# Editing a minibinder against arsenate reductase

The target is arsenate reductase from Nevskiaceae.

Target sequence: MITVYGIKNCDTVQRALARLKDEGIDFRFHDFKSDGLSSEHAAQWIAELGVDAVVNRKGTTWRKLDAQTQAKVAKSEGEAAKVLASHPSLVKRPVIESSQGVTVGFAKGDEDTVLSRLR

Starting binder sequence: SIVEEIKRVLKRFKGKFPPEPREAMERFIRFLEENAPGGLSPELIRIMIRLSQRLVNNYGHMNLEFKRELERLIRMLRRR

This is the structural model for those sequences.
């Protein structure tokens, strides 16, 4: 089973979903807005990929966090996971889970590489 | 406990690997230290299996003893 995690209205997420459909790849979509994100799942991705691969520090959500909350992300993986669970828009999107592993992002230069891991 | 067995295998072997797999093993150790004291929920067990299987899949070819030890622990986790 392939699961795509993200926010439905995100352009990059929509491009990923369209490409998976065009390729005939079966998947489930997990929308952070409607389905949330558990701290355990965020902790899994951080353990698999590292904090810097998972956390978006360049967007508006990050900039709006108070300094104490930003510091928690750097303090430990466990604290970072709790922050992501409370603010799922901080997760770089999409996250694509498959039996082959987890990838983050769907940049135009990487699309074919990401899709090749899903076949 | 199975948590301590996994940590022992990771600690024993991590120094025999290049930086990338070593860092992945260190992250797994920290994950266990942060999350296992609350007990082993079914979700935590699934995550432990996934993280262990990822190390085997990506790096098991580099050290067959590590691969065999971790695969044994994965089988123990699946029986829970």
């Amino acid at each position: 089973m392939i699961t795509v995690y993200g926010i439905k209205n995100c352009d990059t997420v929509q491009r990923a979903l369209a490409r998976l459909k065009d390729e005939g790849i079966d998947f489930r979509f997990h929308d952070f807005k409607s389905d949330g994100l558990s701290s355990e799942h965020a902790a899994q991705w951080i353990a698999e990929l590292g904090v810097d691969a998972v956390v978006n520090r360049k967007g508006t959500t990050w900039r709006k966090l108070d300094a104490q909350t930003q510091a928690k992300v750097a303090k430990s993986e466990g604290e970072a996971a709790k922050v992501l669970a409370s603010h799922p828009s901080l997760v770089k999107r999409p996250v694509i889970e498959s039996s082959q592993g987890v990838t983050v992002g769907f940049a135009k230069g990487d699309e074919d590489t990401v899709l090749s891991r899903l076949r | 406990s199975i948590v301590e067995e996994i940590k022992r295998v990771l600690k024993r072997f991590k120094g025999k690997f290049p930086p990338e797999p070593r860092e992945a093993m260190e992250r797994f150790i920290r994950f266990l230290e942060e999350n296992a004291p609350g007990g082993l929920s079914p979700e935590l067990i699934r995550i432990m299996i996934r993280l262990s299987q990822r190390l085997v899949n990506n790096y098991g070819h580099m050290n067959l003893e590590f691969k065999r030890e971790l695969e044994r622990l994965i089988r123990m986790l699946r029986r829970r």

Every structure and verdict here comes from a computed prediction of the interface, and none from a measurement.

## Round 1: Arg27→Glu

What happens if we reverse the charge at position 27, in the binder's second helix?

Prediction: Arg27→Glu is expected to reduce affinity greatly. The arginine hydrogen-bonds to the backbone of target Ala47 and Glu48 and lies against Ala47, Leu49 and Gly50, where a helix ends. With glutamate, no reliable binding arrangement emerges, probably because it cannot donate hydrogen bonds to backbone oxygens.

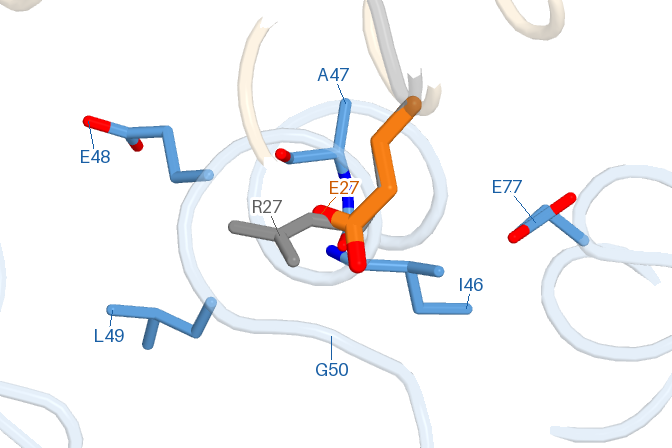
Arg27→Glu overlaid on the earlier pose, with the old side chain gray, the new one orange and target residues, including Ala47 and Glu48, blue. The close-ups each come from a single predicted structure, whose polar contacts are dashed; the discussion ignores those that don't recur across predictions.

## Round 2: Arg54→Lys

How does lysine compare with arginine at position 54, in the binder's third helix?

Prediction: The modelled interaction gets weaker. Arg54 rests against target Glu48 and forms a salt bridge with it, whereas the lysine variant cannot be placed with confidence. Both are positive, so arginine's reach or its broad, flat tip may matter.

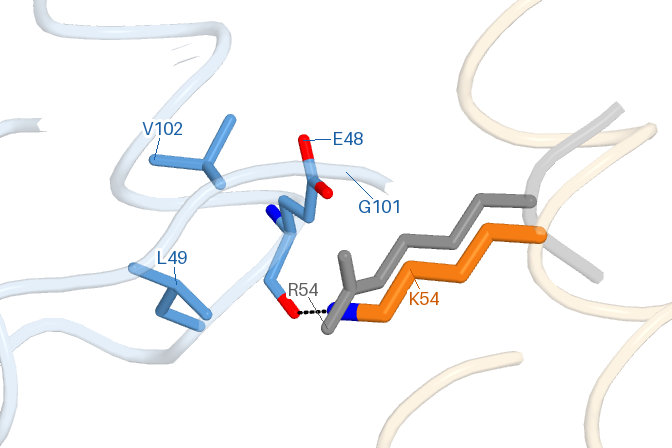
Arg54→Lys beside target Glu48, Gly101 and Val102.

## Round 3: Arg50→Asn

What about a short, neutral asparagine one turn earlier in that helix?

Prediction: Arg50→Asn is predicted to be helpful, giving the best design so far. The arginine has a salt bridge to target Glu48 and hydrogen bonds to the backbone of Ser98 and Gly101; asparagine only grazes target Gln44. Those losses do not explain a gain. Binder Arg54 now meets target Gly101, however, so removing a bulky neighbor of like charge may let it settle better.

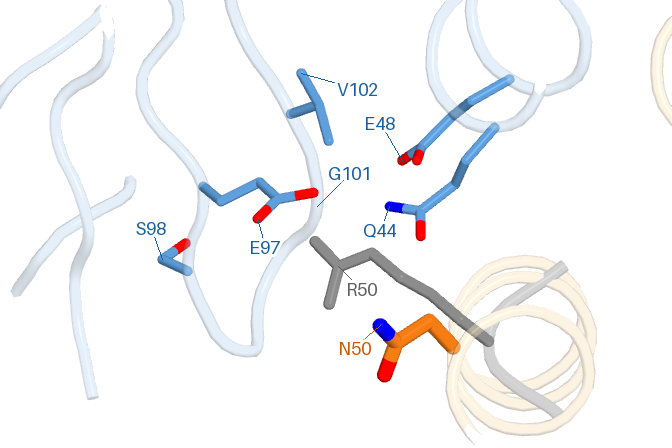
Arg50→Asn among target Gln44, Glu48, Ser98 and Gly101.

## Round 4: Ile47→Lys

With Asn50 carried forward, what does lysine do at binder position 47?

Prediction: This variant is expected to be a much weaker binder. Ile47, in the third helix, sits against target Glu40 and Gln44, and the lysine variant finds no convincing fit. A positive charge near Glu40 sounds attractive, but the site may prefer a compact, nonpolar group against the carbon portions of these polar side chains.

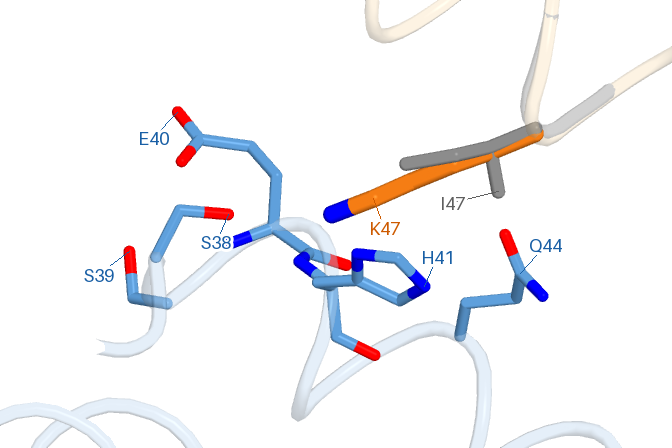
Ile47→Lys overlaid on the earlier pose, near target Glu40 and Gln44.

## Round 5: Ala24→Met

Suppose Ala24, in the binder's second helix, grows into methionine. What follows?

Prediction: The edit is expected to enhance affinity, and it joins Asn50 in the best design so far. Alanine hardly reaches target Ala47, while methionine lies against target Glu48. Its extra length plausibly extends the surface the two proteins share.

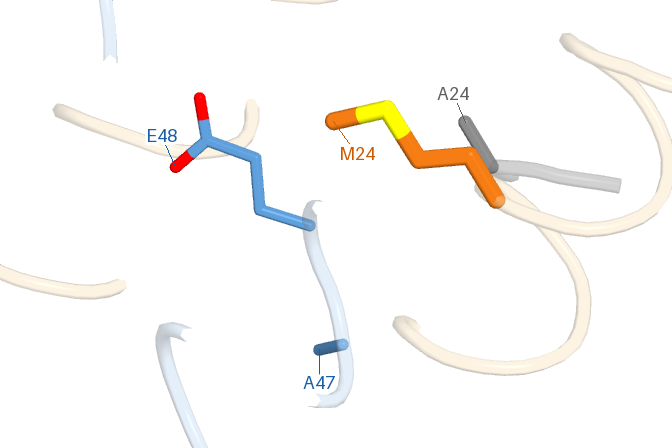
Ala24→Met next to target Ala47 and Glu48.

## Round 6: Leu51→Asp

How does the interface respond to aspartate at position 51 of the binder's third helix?

Prediction: The predicted effect is strongly negative. Leu51 covers target Gln44, Ala47 and Glu48, and with aspartate the binder's placement becomes uncertain. The edit likely costs a nonpolar contact while setting a negative charge beside Glu48.

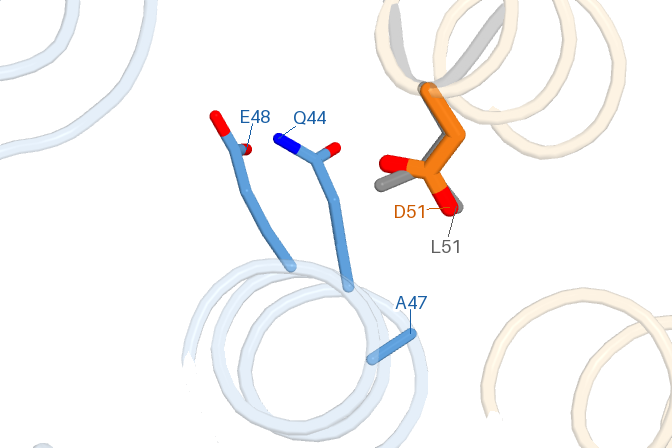
Leu51→Asp overlaid on the earlier pose, facing target Gln44, Ala47 and Glu48.

## Round 7: Arg54→Lys

How does lysine at position 54 fare now that the binder carries Met24 and Asn50?

Prediction: Arg54→Lys is again predicted to be harmful. Lysine keeps the packing and salt bridge with target Glu48 and, like arginine, sits near the positive target Arg117. It loses arginine's contact with target Gly101 and its hydrogen bond to the Val102 backbone, suggesting that charge pairing is only part of this residue's job.

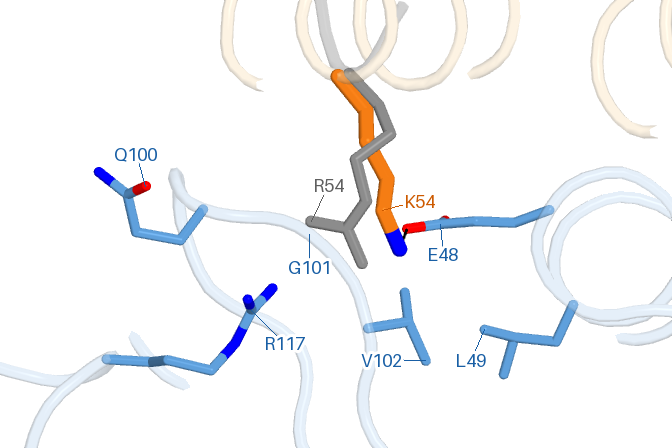
Arg54→Lys with target Glu48, Gly101, Val102 and Arg117.

## Round 8: Arg46→Gly

What if binder Arg46, also in the third helix, loses its side chain altogether?

Prediction: Arg46→Gly is predicted to be harmless, but brings no gain and is not kept. Arginine only brushes target His41, Gln44 and Glu97, and glycine makes no consistent contact. There seems to be little here to lose.

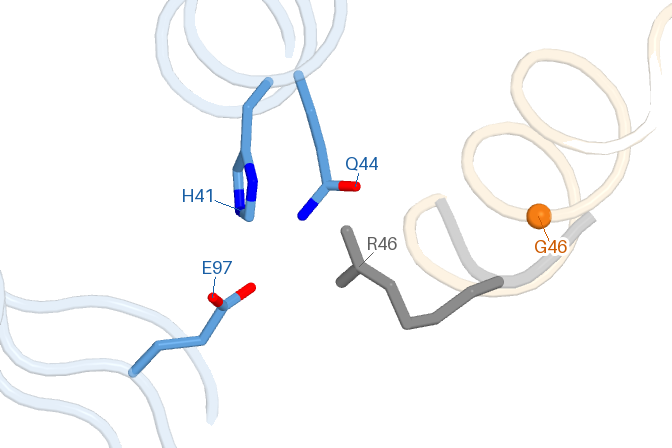
Arg46→Gly near target His41, Gln44 and Glu97.

## Round 9: Leu51→Phe

What does an aromatic ring do in place of binder Leu51?

Prediction: Leu51→Phe is expected to reduce affinity sharply. Leucine's fit against target Gln44, Ala47 and Glu48 gives way to a complex with no dependable arrangement. Since both aspartate and the hydrophobic phenylalanine fare badly, size and shape probably count alongside polarity.

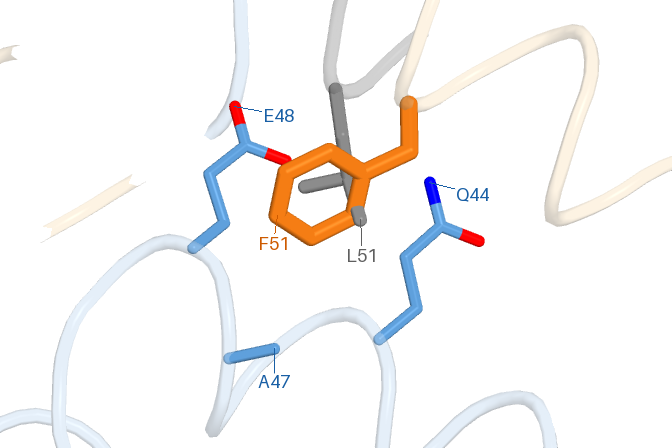
Leu51→Phe opposite target Gln44, Ala47 and Glu48.

## Round 10: Ile47→Pro

And what would proline do at binder position 47?

Prediction: The modelled interaction weakens. Proline retains isoleucine's contact with target Gln44 but loses Glu40, and binder Glu43 loses its hydrogen bond to target Ser38. New contacts from binder Asn50 to target Gln44 and from binder Arg54 to the target Ser98 backbone do not compensate. Proline can strain a helix, though its compact, nonpolar ring may explain why it costs less than lysine.

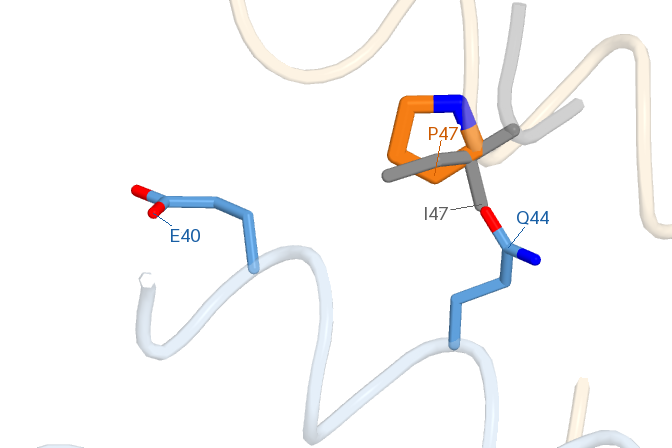
Ile47→Pro beside target Glu40 and Gln44.

## Round 11: Asn35→Trp

What comes of putting tryptophan at position 35 in the binder's second helix?

Prediction: This variant is expected to be a much stronger binder, and becomes the best design so far. Asparagine just skims target Glu40, whereas tryptophan spreads across Ser39, Glu40, Ala43 and Lys82. Its broad ring spans two target helices, probably burying surface that asparagine cannot reach.

Other contacts appear as well. Binder Glu34 now touches target Gly78 and forms a salt bridge with Lys82, and binder Arg54 hydrogen-bonds to the backbone of target Ser98.

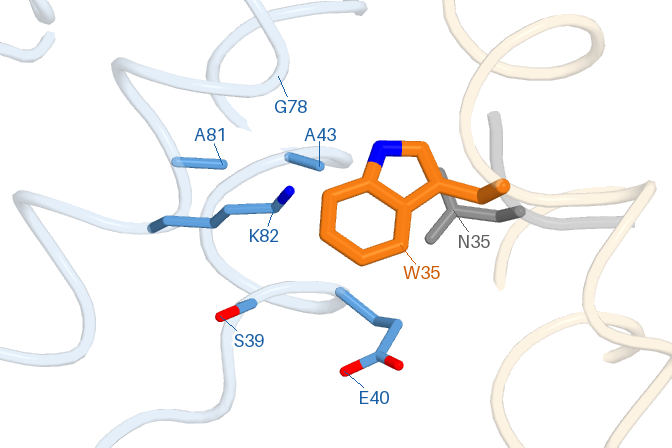
Asn35→Trp among target Ser39, Glu40, Ala43 and Lys82.

## Round 12: Arg27→Met

With Trp35 carried forward, how does methionine compare with binder Arg27?

Prediction: Arg27→Met is predicted to be very harmful. Arginine here hydrogen-bonds to the backbone of target Ile46, Ala47 and Glu48. Methionine lies against Ala47 and Glu48 but makes none of those bonds, so length alone seems insufficient. Contacts shift elsewhere too: binder Met24 leaves target Glu48, and binder Glu34 loses its salt bridge to target Lys82.

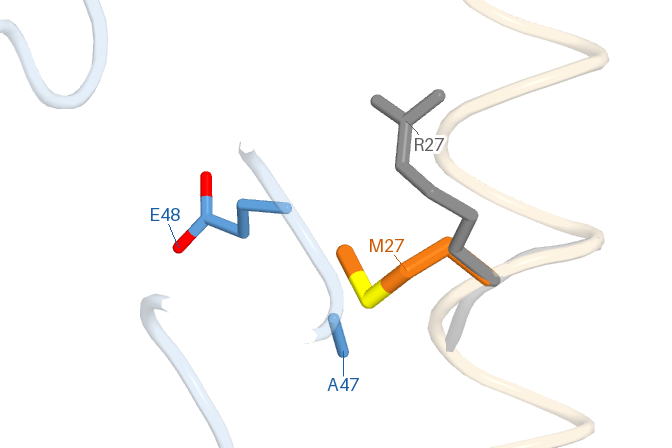
Arg27→Met near target Ala47 and Glu48, with the old binder overlaid on the new pose.

## Round 13: Glu34→Val

What changes when valine replaces Glu34 in the binder's second helix?

Prediction: Expected affinity stays about the same, and Glu34 remains. Valine gives up the salt bridge to target Lys82 and keeps only a faint contact with Gly78. A salt bridge can contribute little overall when its charges are similarly comfortable in water, which may be the case here.

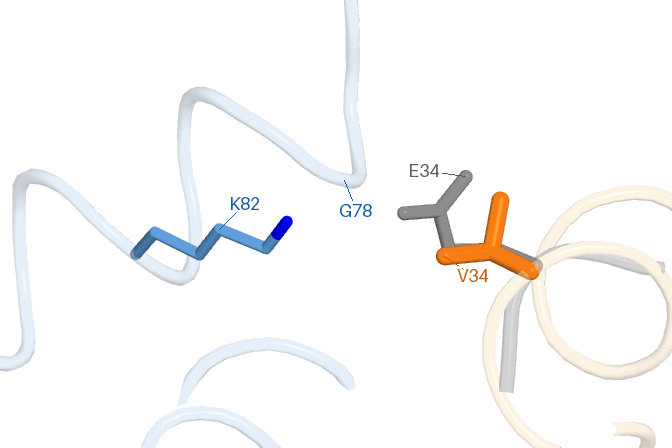
Glu34→Val next to target Gly78 and Lys82.

## Round 14: Arg27→Gln

Glutamine is neutral and can donate hydrogen bonds. How does it do at binder position 27?

Prediction: The modelled interaction gets far weaker. Arginine's bonds to the backbone of target Ile46, Ala47 and Glu48 give way to an uncertain placement of the binder. Glutamine is shorter and lacks the positive charge that suits the exposed carbonyls at a helix's end, and either difference could be responsible.

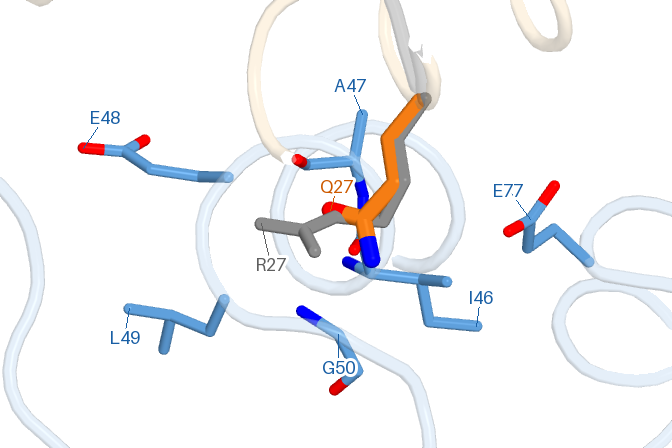
Arg27→Gln overlaid on the earlier pose, by target Ile46, Ala47 and Glu48.

## Round 15: Phe31→Val

What if Phe31, in the binder's second helix, shrinks to valine?

Prediction: The predicted effect is negative. Phenylalanine rests on target Ala43, while valine makes only glancing contact with Ala47 and Glu77. Binder Glu34 trades its salt bridge with target Lys82 for other contacts, and binder Glu43 loses its bond to target Ser38. Reaching the small Ala43 may require a large side chain.

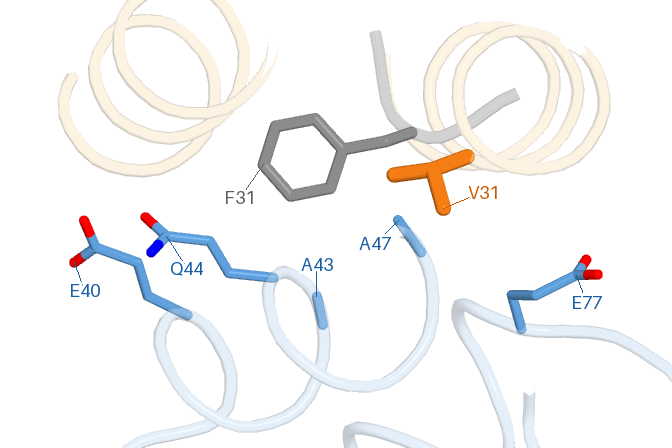
Phe31→Val with target Ala43, Ala47 and Glu77.

## Round 16: Arg30→Tyr

Next door on the binder, what is the effect of exchanging Arg30 for tyrosine?

Prediction: This edit is expected to reduce affinity. Both side chains lie against target Glu77, but only arginine forms a salt bridge with it. Losing that attraction is the likely cost.

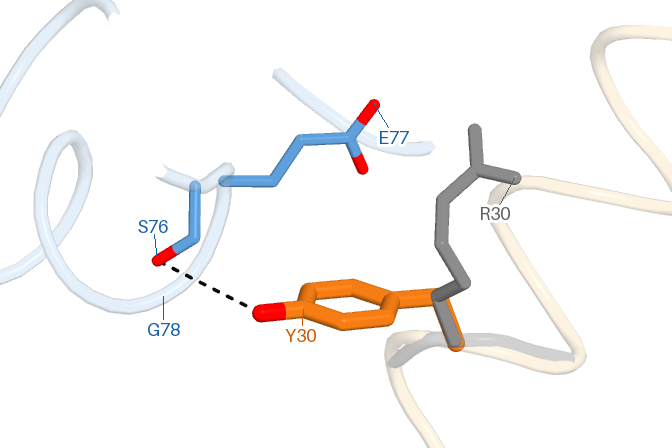
Arg30→Tyr beside target Ser76, Glu77 and Gly78.

## Round 17: Met24→Arg

How does a positive charge play out at binder position 24?

Prediction: Met24→Arg leaves the modelled interaction essentially unchanged, so Met24 stays. Methionine rests against target Glu48; arginine only grazes Ala47 and Glu48 and forms no salt bridge. The contacts do not explain the tie, although both residues are much longer than the original alanine.

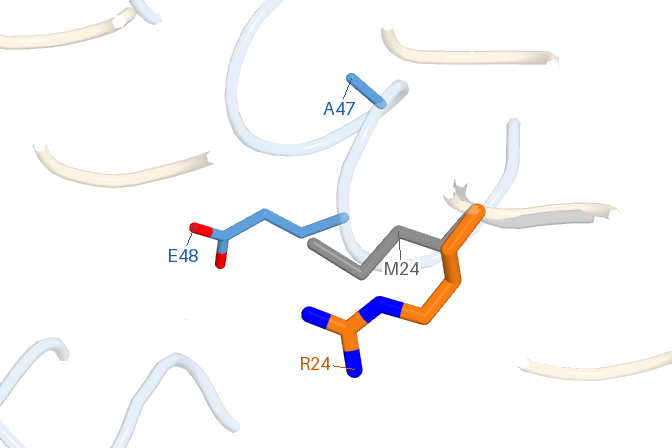
Met24→Arg near target Ala47 and Glu48.

## Round 18: Arg30→Glu

What follows from reversing the charge at binder position 30?

Prediction: The Arg30→Glu variant is expected to be a far weaker binder. Glutamate still touches target Glu77 and even hydrogen-bonds to its backbone, but two neighboring negative charges replace the salt bridge. Positive arginine ranks above neutral tyrosine, and negative glutamate costs the most, which points to charge as the deciding property.

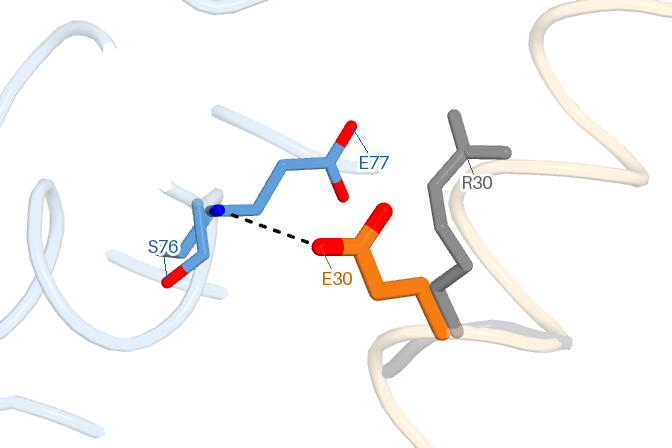
Arg30→Glu opposite target Ser76 and Glu77.

## Round 19: Arg27→Tyr

What does tyrosine, with its ring and hydroxyl group, do at binder position 27?

Prediction: Arg27→Tyr is predicted to be highly harmful. Where arginine engages the backbone of target Ile46, Ala47 and Glu48, the tyrosine variant has no well-defined fit. A single hydroxyl on a rigid ring presumably cannot reproduce arginine's charged set of hydrogen-bond donors.

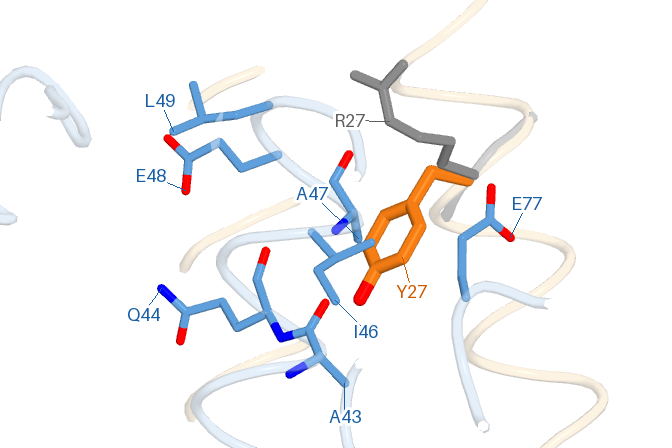
Arg27→Tyr overlaid on the earlier pose, near target Ile46, Ala47 and Glu48.

## Ala24→Met/Asn35→Trp/Arg50→Asn

The best design overall carries Ala24→Met/Asn35→Trp/Arg50→Asn and is expected to be a much stronger binder than the starting design.

Its sequence: SIVEEIKRVLKRFKGKFPPEPREMMERFIRFLEEWAPGGLSPELIRIMINLSQRLVNNYGHMNLEFKRELERLIRMLRRR

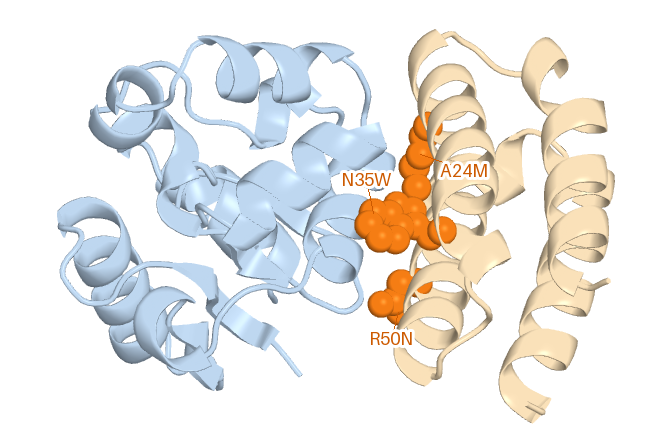
The whole final complex, with the target pale blue, the binder pale orange and the side chains from Ala24→Met/Asn35→Trp/Arg50→Asn as orange spheres.

## What does this target want from a binder?

The predictions favor three binder arginines with different jobs. Arg27 meets the target backbone at Ile46, Ala47 and Glu48, and glutamate, methionine, glutamine and tyrosine are all very poor substitutes. Arg30 supplies a positive charge for target Glu77. Arg54 pairs with target Glu48 and reaches nearby backbone that lysine misses.

They also favor well-fitted hydrophobic side chains along the target helix from Ser39 to Glu48. On the binder, that means large aromatics at Phe31 and Trp35, the latter giving the largest predicted gain, and aliphatic residues at Ile47 and Leu51. A long side chain such as methionine is preferred to alanine at binder position 24, and asparagine to arginine at 50. Positions 34 and 46 each tolerate the one replacement tried.

The predictions argue against acidic residues at binder positions 27, 30 and 51, lysine or proline at 47, phenylalanine at 51 and valine at 31. They also suggest judging each salt bridge in its setting: replacing Arg30 is predicted to be harmful, replacing Glu34 harmless, and replacing Arg50 helpful.